# A nanobody interface with a Bacillota ubiquitin-like domain

The target is a ubiquitin-like domain-containing protein from Bacillota.

Target sequence: MEKSTIIIRFIITKRGFEVDVDVPLDITANELVLALSSAYQLGIDQADIKKCYLQAENPIALLKGNRTLREFGLRNGSAVYYTNEC

Starting nanobody (VHH), numbered sequentially along the chain: EVQLVESGGRLVRTGGSLRLSCAASGSTSSISFYGWFRQAPGKEREVVALIFVRSRGTWHADFVKGRFTISRDNAKNTVYLQMNSLKPEDTAVYYCAAWSVEESAHYWGQGTQVTVSS

Here is the predicted structure of the unmutated complex.
């Protein structure tokens, strides 16, 4: 059975904020960055996306670019950190 | 350039249902995902649901899960929000939005008012 979504832990370190988010596996890392930024009012300008990334744990990965979350190997319980390095 | 026009907002009773529509026009081929957002008086705008064009994946905020469903008719280039089991707390202006990763651009509609009476 092929999963279509996973539940990740989305963490915004500077805000002390953590929430579980159910996300589609077949979106790209760039799409996830923009979607989370839009959803949580992070103010990401599309032109600044080259300076923005998400860090993942379980597995450890830098989430940037056009690979899908499935291709990165994310799974239920993966942590995804928004750093403020944008 | 993309234009988004919402429609369908109106007054409904608690427990009722309503479907919002968002017609997208213009250069929409590069849009990566659409979303519904809402803003109640005195509150910050919040995400309700997202739909990703290519994967057809969806996402819904926890406070609407099981009650609201985002969908899209590709042929009509229209995004919908089906709203069931409405509560007074759902009263807000609902906005459609679209993002293009490729063009580094985003677009907002003008909003449609949903009012849920007790």
């Amino acid at each position: 059975m092929e999963k279509s979504t996973i539940i990740i832990r989305f963490i915004i370190t500077k805000r002390g904020f953590e929430v579980d988010v159910d996300v589609p596996l077949d979106i790209t890392a760039n799409e996830l960055v923009l979607a989370l930024s839009s959803a949580y009012q992070l103010g990401i300008d599309q032109a600044d996306i080259k300076k923005c990334y998400l860090q993942a744990e379980n597995p450890i990965a830098l989430l940037k670019g056009n690979r899908t979350l499935r291709e990165f190997g994310l799974r239920n319980g993966s942590a995804v950190y928004y750093t403020n390095e944008c | 350039e993309v234009q988004l026009v919402e429609s369908g907002g109106r007054l409904v009773r608690t427990g009722g249902s309503l479907r919002l529509s968002c017609a997208a026009s213009g250069s929409t081929s590069s849009i990566s995902f659409y979303g519904w957002f809402r803003q109640a008086p005195g509150k910050e705008r919040e995400v309700v649901a997202l739909i990703f064009v290519r994967s057809r994946g969806t996402w819904h905020a926890d406070f609407v899960k099981g009650r609201f469903t985002i969908s899209r008719d590709n042929a009509k280039n229209t995004v919908y929000l089906q709203m069931n089991s409405l509560k007074p707390e759902d009263t807000a202006v609902y906005y459609c939005a679209a993002w293009s990763v490729e063009e580094s651009a985003h677009y907002w509609g003008q909003g449609t008012q949903v009012t849920v009476s007790s």

All structures and outcomes here are computed rather than measured, with each effect on binding estimated by scoring the interface of a predicted complex.

## CDR2 and CDR3 along the target helix

F52Y scores below the starting design. In the binder's CDR2, F52 rests against target P24, I27, E31 and A35, where a strand and a loop lead into a helix. Tyrosine keeps the ring but adds a hydroxyl, and the mutant cannot be placed reliably on the target. A likely reason is that this largely nonpolar patch offers the hydroxyl neither room nor a good partner. The starting design remains the incumbent, the best so far and the basis for the next mutant.

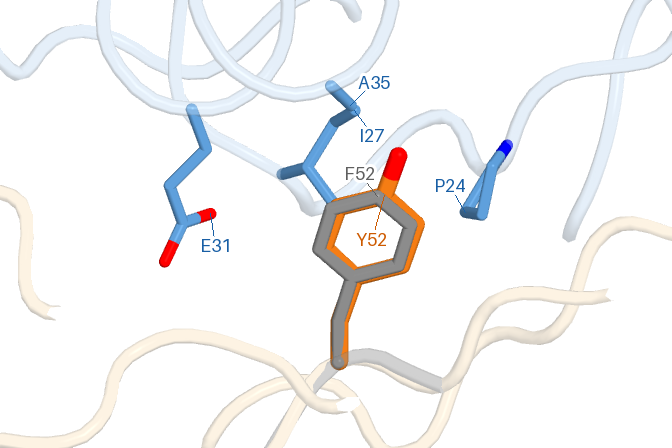
F52Y is laid onto the earlier design's pose, with the old side chain in gray, the new one in orange, and target P24, I27, E31 and A35 in blue. In every panel, a dashed line is a polar contact in that particular model; only those that persist from model to model count as bonds in the text.

W99L+S100E scores above the incumbent, and both CDR3 mutations are carried forward. Binder W99 lies against target S38 and forms a hydrogen bond to it, whereas leucine gives up that bond and meets target L34. Binder S100 has no consistent partner, and its glutamate replacement only grazes L34. Pairing two leucines may suit this face of the helix better than a bulky indole does, although this mutant alone cannot divide the credit.

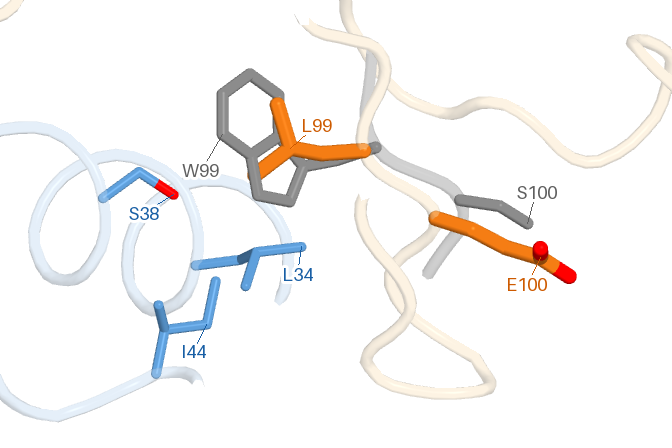
W99L+S100E is shown with target L34, S38 and I44.

## CDR3 and CDR1 near target E31

With V101L, the design scores below the incumbent. Binder V101 sits against target N30, E31 and L34 at the start of the helix, while the leucine mutant has no dependable predicted placement. Both side chains are hydrophobic, so shape is the likelier issue: leucine reaches farther and branches one carbon later than valine.

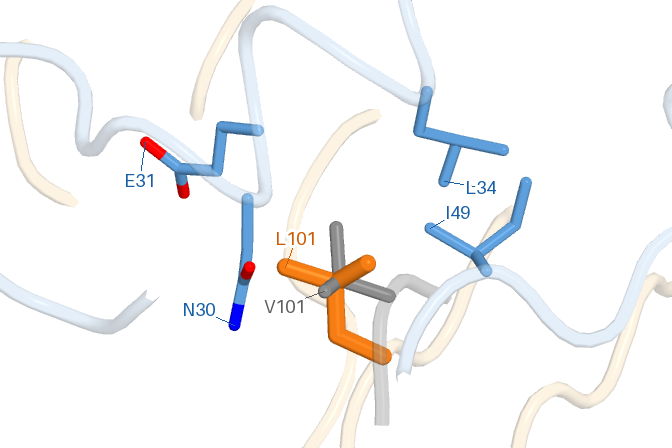
V101L is shown beside target N30, E31, L34 and I49.

S32F scores far below the incumbent. In CDR1, binder S32 makes only glancing contact with target E31, and with phenylalanine there the model no longer settles on a binding mode. A light contact need not mean there is space to fill. The ring may crowd the helix or disturb the CDR1 loop.

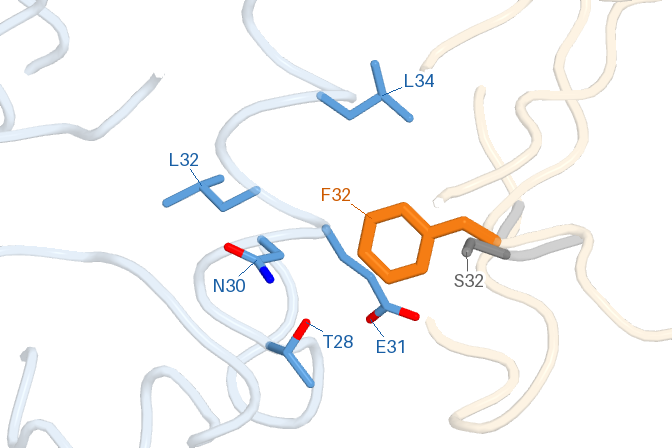
S32F is laid onto the earlier design's pose near target T28, N30, E31, L32 and L34.

## The CDR loops from target P24 to I49

F52N+S104D also scores far below the incumbent. Binder F52 covers the patch around target I27 and A35, and binder S104 touches target I49, but the mutant's contacts are too uncertain to describe. Asparagine removes a broad nonpolar surface, while aspartate brings a charge toward an isoleucine. Either could be costly, and their effects are not separated here.

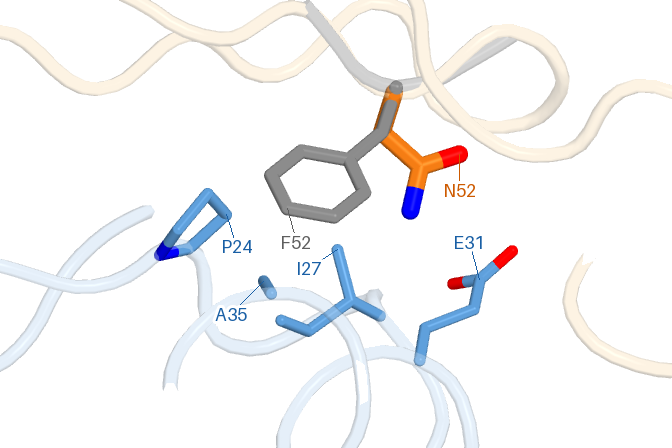
The F52N mutation is shown with target P24, I27, E31 and A35.

The pair S32K+V101L scores far below the incumbent. Both binder positions border target E31, so a lysine might be expected to form a salt bridge, yet no reliable complex emerges to support one. The drop is larger than for V101L alone on the same incumbent, which suggests that lysine adds a penalty of its own, perhaps through its length.

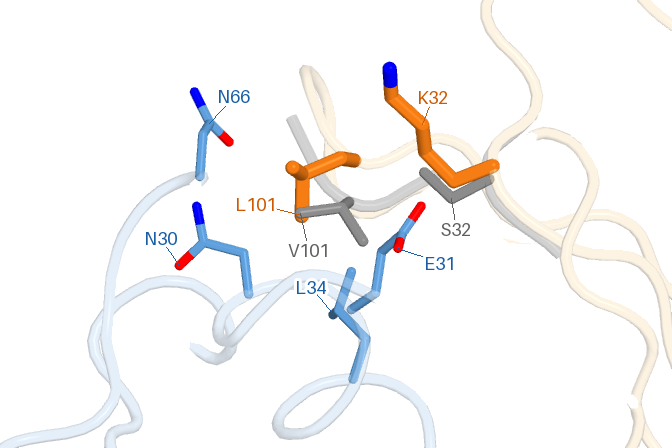
S32K+V101L is shown with target N30, E31, L34 and N66.

F33V+S55F puts the score far below the incumbent's. Binder F33 lies over target L34 and A35, and binder S55 sits against target D26. Valine would cover less of the hydrophobic helix face, and phenylalanine would put a large nonpolar ring beside an acidic loop residue. The mutant's docking is uncertain, so neither explanation can be singled out.

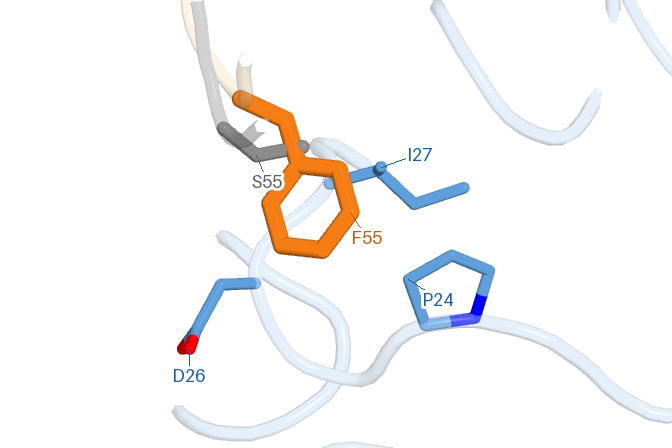
The S55F mutation is shown near target P24, D26 and I27.

V101I+E103D scores below the incumbent. Isoleucine keeps the branching of binder V101 but adds a carbon where valine meets target N30, E31 and L34. Binder E103 has no lasting contact with the target, although shortening it could affect CDR3 itself. The mutant yields no trustworthy arrangement of the chains. Its result is consistent with a tight fit at position 101 but does not isolate that cause.

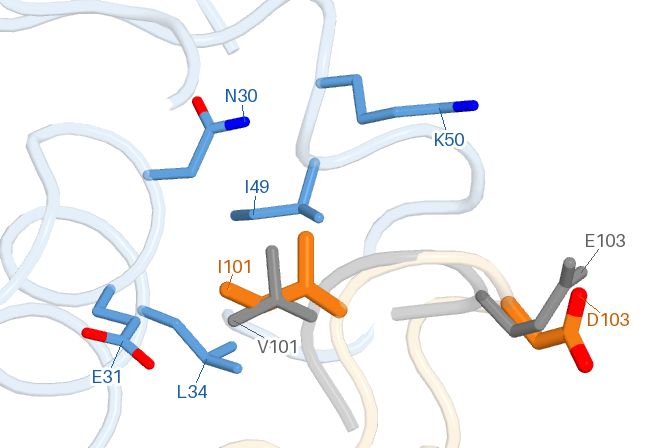
V101I+E103D is shown with target N30, E31, L34, I49 and K50.

## CDR2 and CDR1 at the approach to the helix

F52W scores far below the incumbent. Tryptophan is aromatic like binder F52, but its larger ring system probably fits poorly among target P24, I27, E31 and A35, and the prediction leaves the complex unresolved. Taken with the tyrosine and asparagine mutants, this points to a site that prefers both the size and the nonpolar character of phenylalanine.

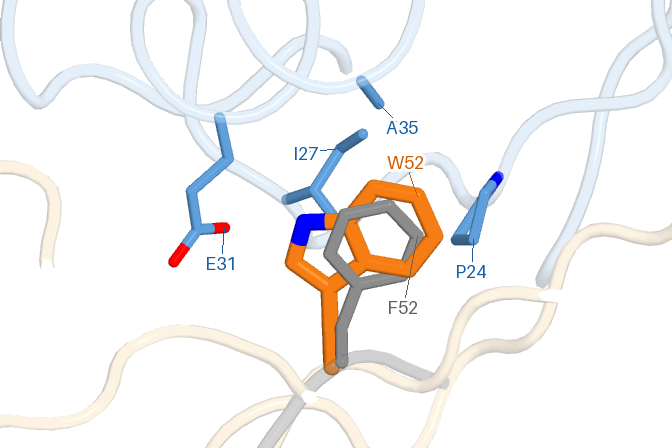
F52W is shown among target P24, I27, E31 and A35.

For S32T, the score lands far below the incumbent's. Threonine retains the hydroxyl of binder S32, which just brushes target E31, and adds only a methyl group, yet the binder loses its well-defined placement. So slight a contact does not explain so large a drop. Every replacement tried here is bigger than serine, so limited room or a sensitive loop conformation is a reasonable guess.

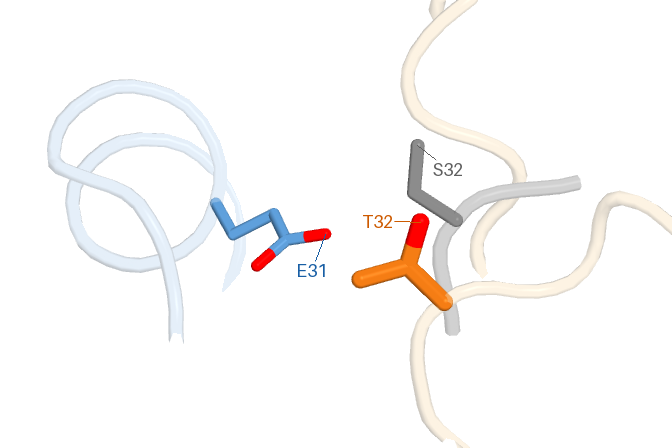
S32T is shown next to target E31.

G57S scores far above the incumbent and replaces it. In CDR2, binder G57 hardly reaches target P24, whereas serine settles against the proline. Elsewhere, binder F52 loses its contact with P24, and the framework residue R45 gains a salt bridge to target D45. A small side chain may fill a gap, and replacing glycine may also steady the backbone. The distant salt bridge hints that the whole binder sits a little differently.

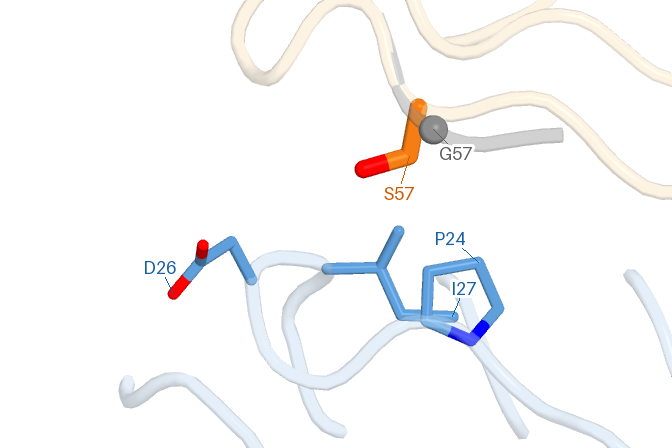
G57S is shown with target P24, D26 and I27.

## CDR3 beside target L34 and I49

V101N scores far below the new incumbent. The close fit of binder V101 against target N30, E31 and L34 gives way to faint contacts between asparagine and target N30, L34 and N66. Binder S32 gains a hydrogen bond to target E31 and binder S104 meets target Q46, but the salt bridge from binder R45 to target D45 disappears. Asparagine is near valine in size, so this site appears to need nonpolar character as well as compactness.

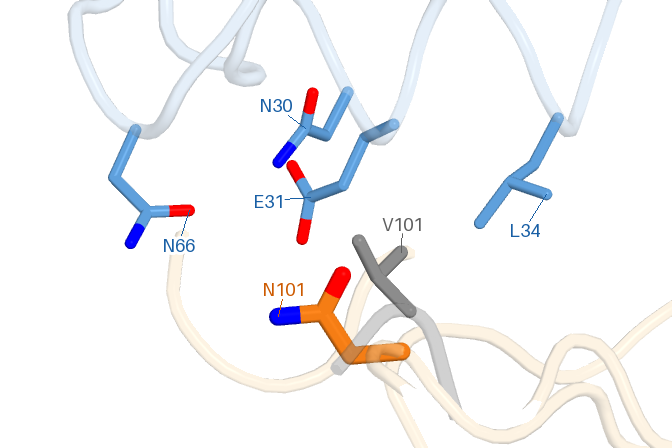
V101N is shown with target N30, E31, L34 and N66.

E100S, which restores the starting residue, scores above the incumbent and is kept. Binder E100 has no stable target contact at this stage, and serine only skims target L34. Binder H106 now lies against target D45, while binder R45 loses its salt bridge to that residue, so the bridge is evidently not required for a higher score. Removing a negative charge near an acidic target surface may help, though the contacts do not establish this. The result also suggests that W99L drove the earlier gain from W99L+S100E.

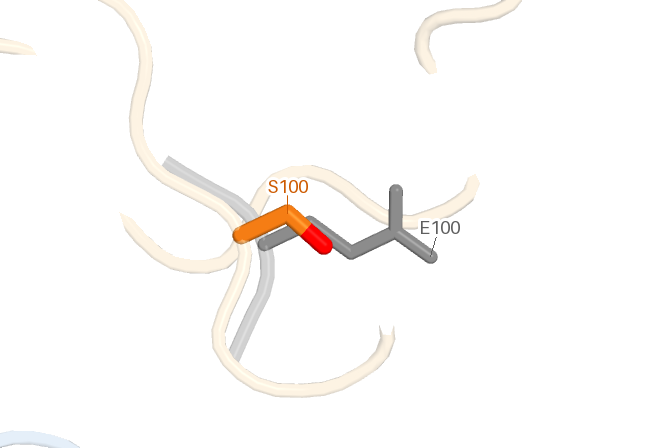
E100S is shown with no target residue close enough to be drawn.

Combining F52Y+S104R gives a score far below the incumbent's. Binder F52 now contacts target I27, E31 and A35, and binder S104 forms a hydrogen bond to the backbone of target I49. The mutant has no convincing docked structure. Arginine is unlikely to reproduce serine's short-range bond, and it would bring positive charge near target K50 and K51. However, F52Y is already unfavorable alone in the starting design, so the share due to S104R is unclear.

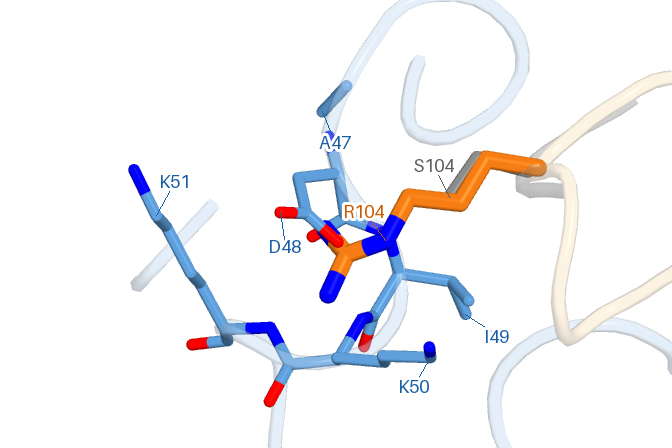
The S104R mutation is laid onto the earlier design's pose beside target A47, D48, I49, K50 and K51.

L99V scores below the incumbent. Either side chain at binder position 99 meets target L34, so a change of partner does not account for the difference. Valine is shorter and may cover L34 less fully. Leucine appears to be a useful middle size between valine and the original tryptophan.

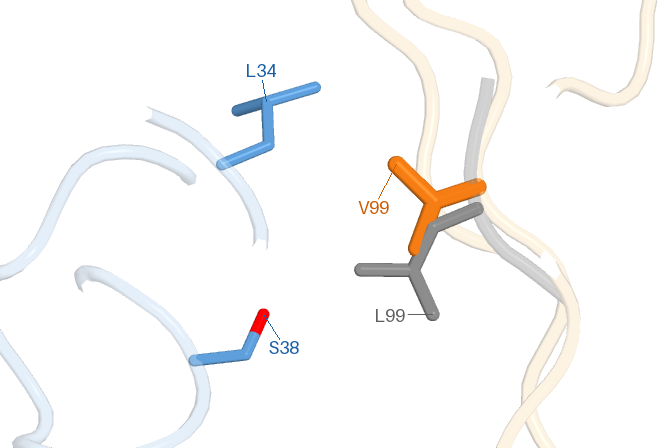
L99V is shown with target L34 and S38.

## CDR2 at the target strand

W59R scores far below the incumbent. Binder W59 forms a hydrogen bond to the backbone of target D22, and with arginine in its place the binder's position becomes uncertain. Arginine can also donate hydrogen bonds and might seem a natural partner for an aspartate. The existing bond is to the main chain, though, and a rigid indole probably holds its donor in place better than a flexible charged side chain.

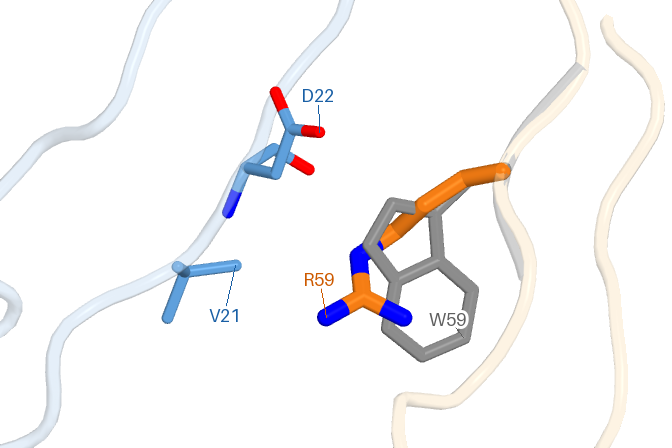
W59R is laid onto the earlier design's pose near target V21 and D22.

## The whole interface

The best design overall is the starting nanobody with G57S+W99L, position 100 having returned to serine. It scores far above the start, and its interface is predicted with moderate confidence.

Final sequence: EVQLVESGGRLVRTGGSLRLSCAASGSTSSISFYGWFRQAPGKEREVVALIFVRSRSTWHADFVKGRFTISRDNAKNTVYLQMNSLKPEDTAVYYCAALSVEESAHYWGQGTQVTVSS

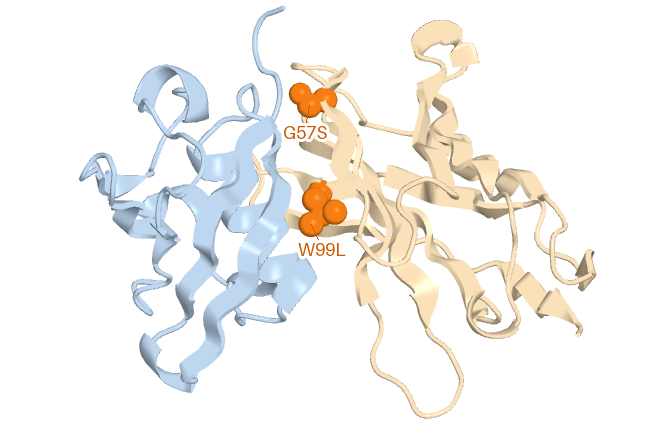
The final complex is shown with the target in pale blue, the binder in pale orange, and the side chains that differ from the start as orange spheres.

The predictions favor a binder that covers the target helix from N30 to A39 with closely fitted nonpolar side chains. That means phenylalanine at binder position 52 against target I27, E31 and A35, leucine at 99 against L34, and a compact valine at 101 against N30, E31 and L34. Binder F33 adds cover over target L34 and A35. The framework residues F37 and V47 meet target S38 and A39 respectively, although no mutant tests them.

Around this core, the models favor small side chains and hydrogen bonds to the target backbone. Serine at binder position 57, against target P24, gives the clearest gain, and serine is also preferred at 32 and 100 despite little direct contact. Binder W59 bonds to the backbone of target D22, binder S104 bonds to that of I49, and binder S55 sits against D26. The evidence for F33, S55 and S104 is less direct, since each is changed only in a double mutant. Further modelled but untested contacts join binder R45 to target Q41, binder H106 to target D45, and binder K65 to target D22 through a salt bridge.

The predictions disfavor enlarging binder position 32, adding bulk or polarity at 52 or 101, shortening L99 to valine, and exchanging W59 for arginine. None of the mutants that introduce a positive charge scores above its incumbent, even next to an acidic target residue. At this site, predicted binding appears to depend more on matching side-chain size and shape than on adding bulk or complementary charge.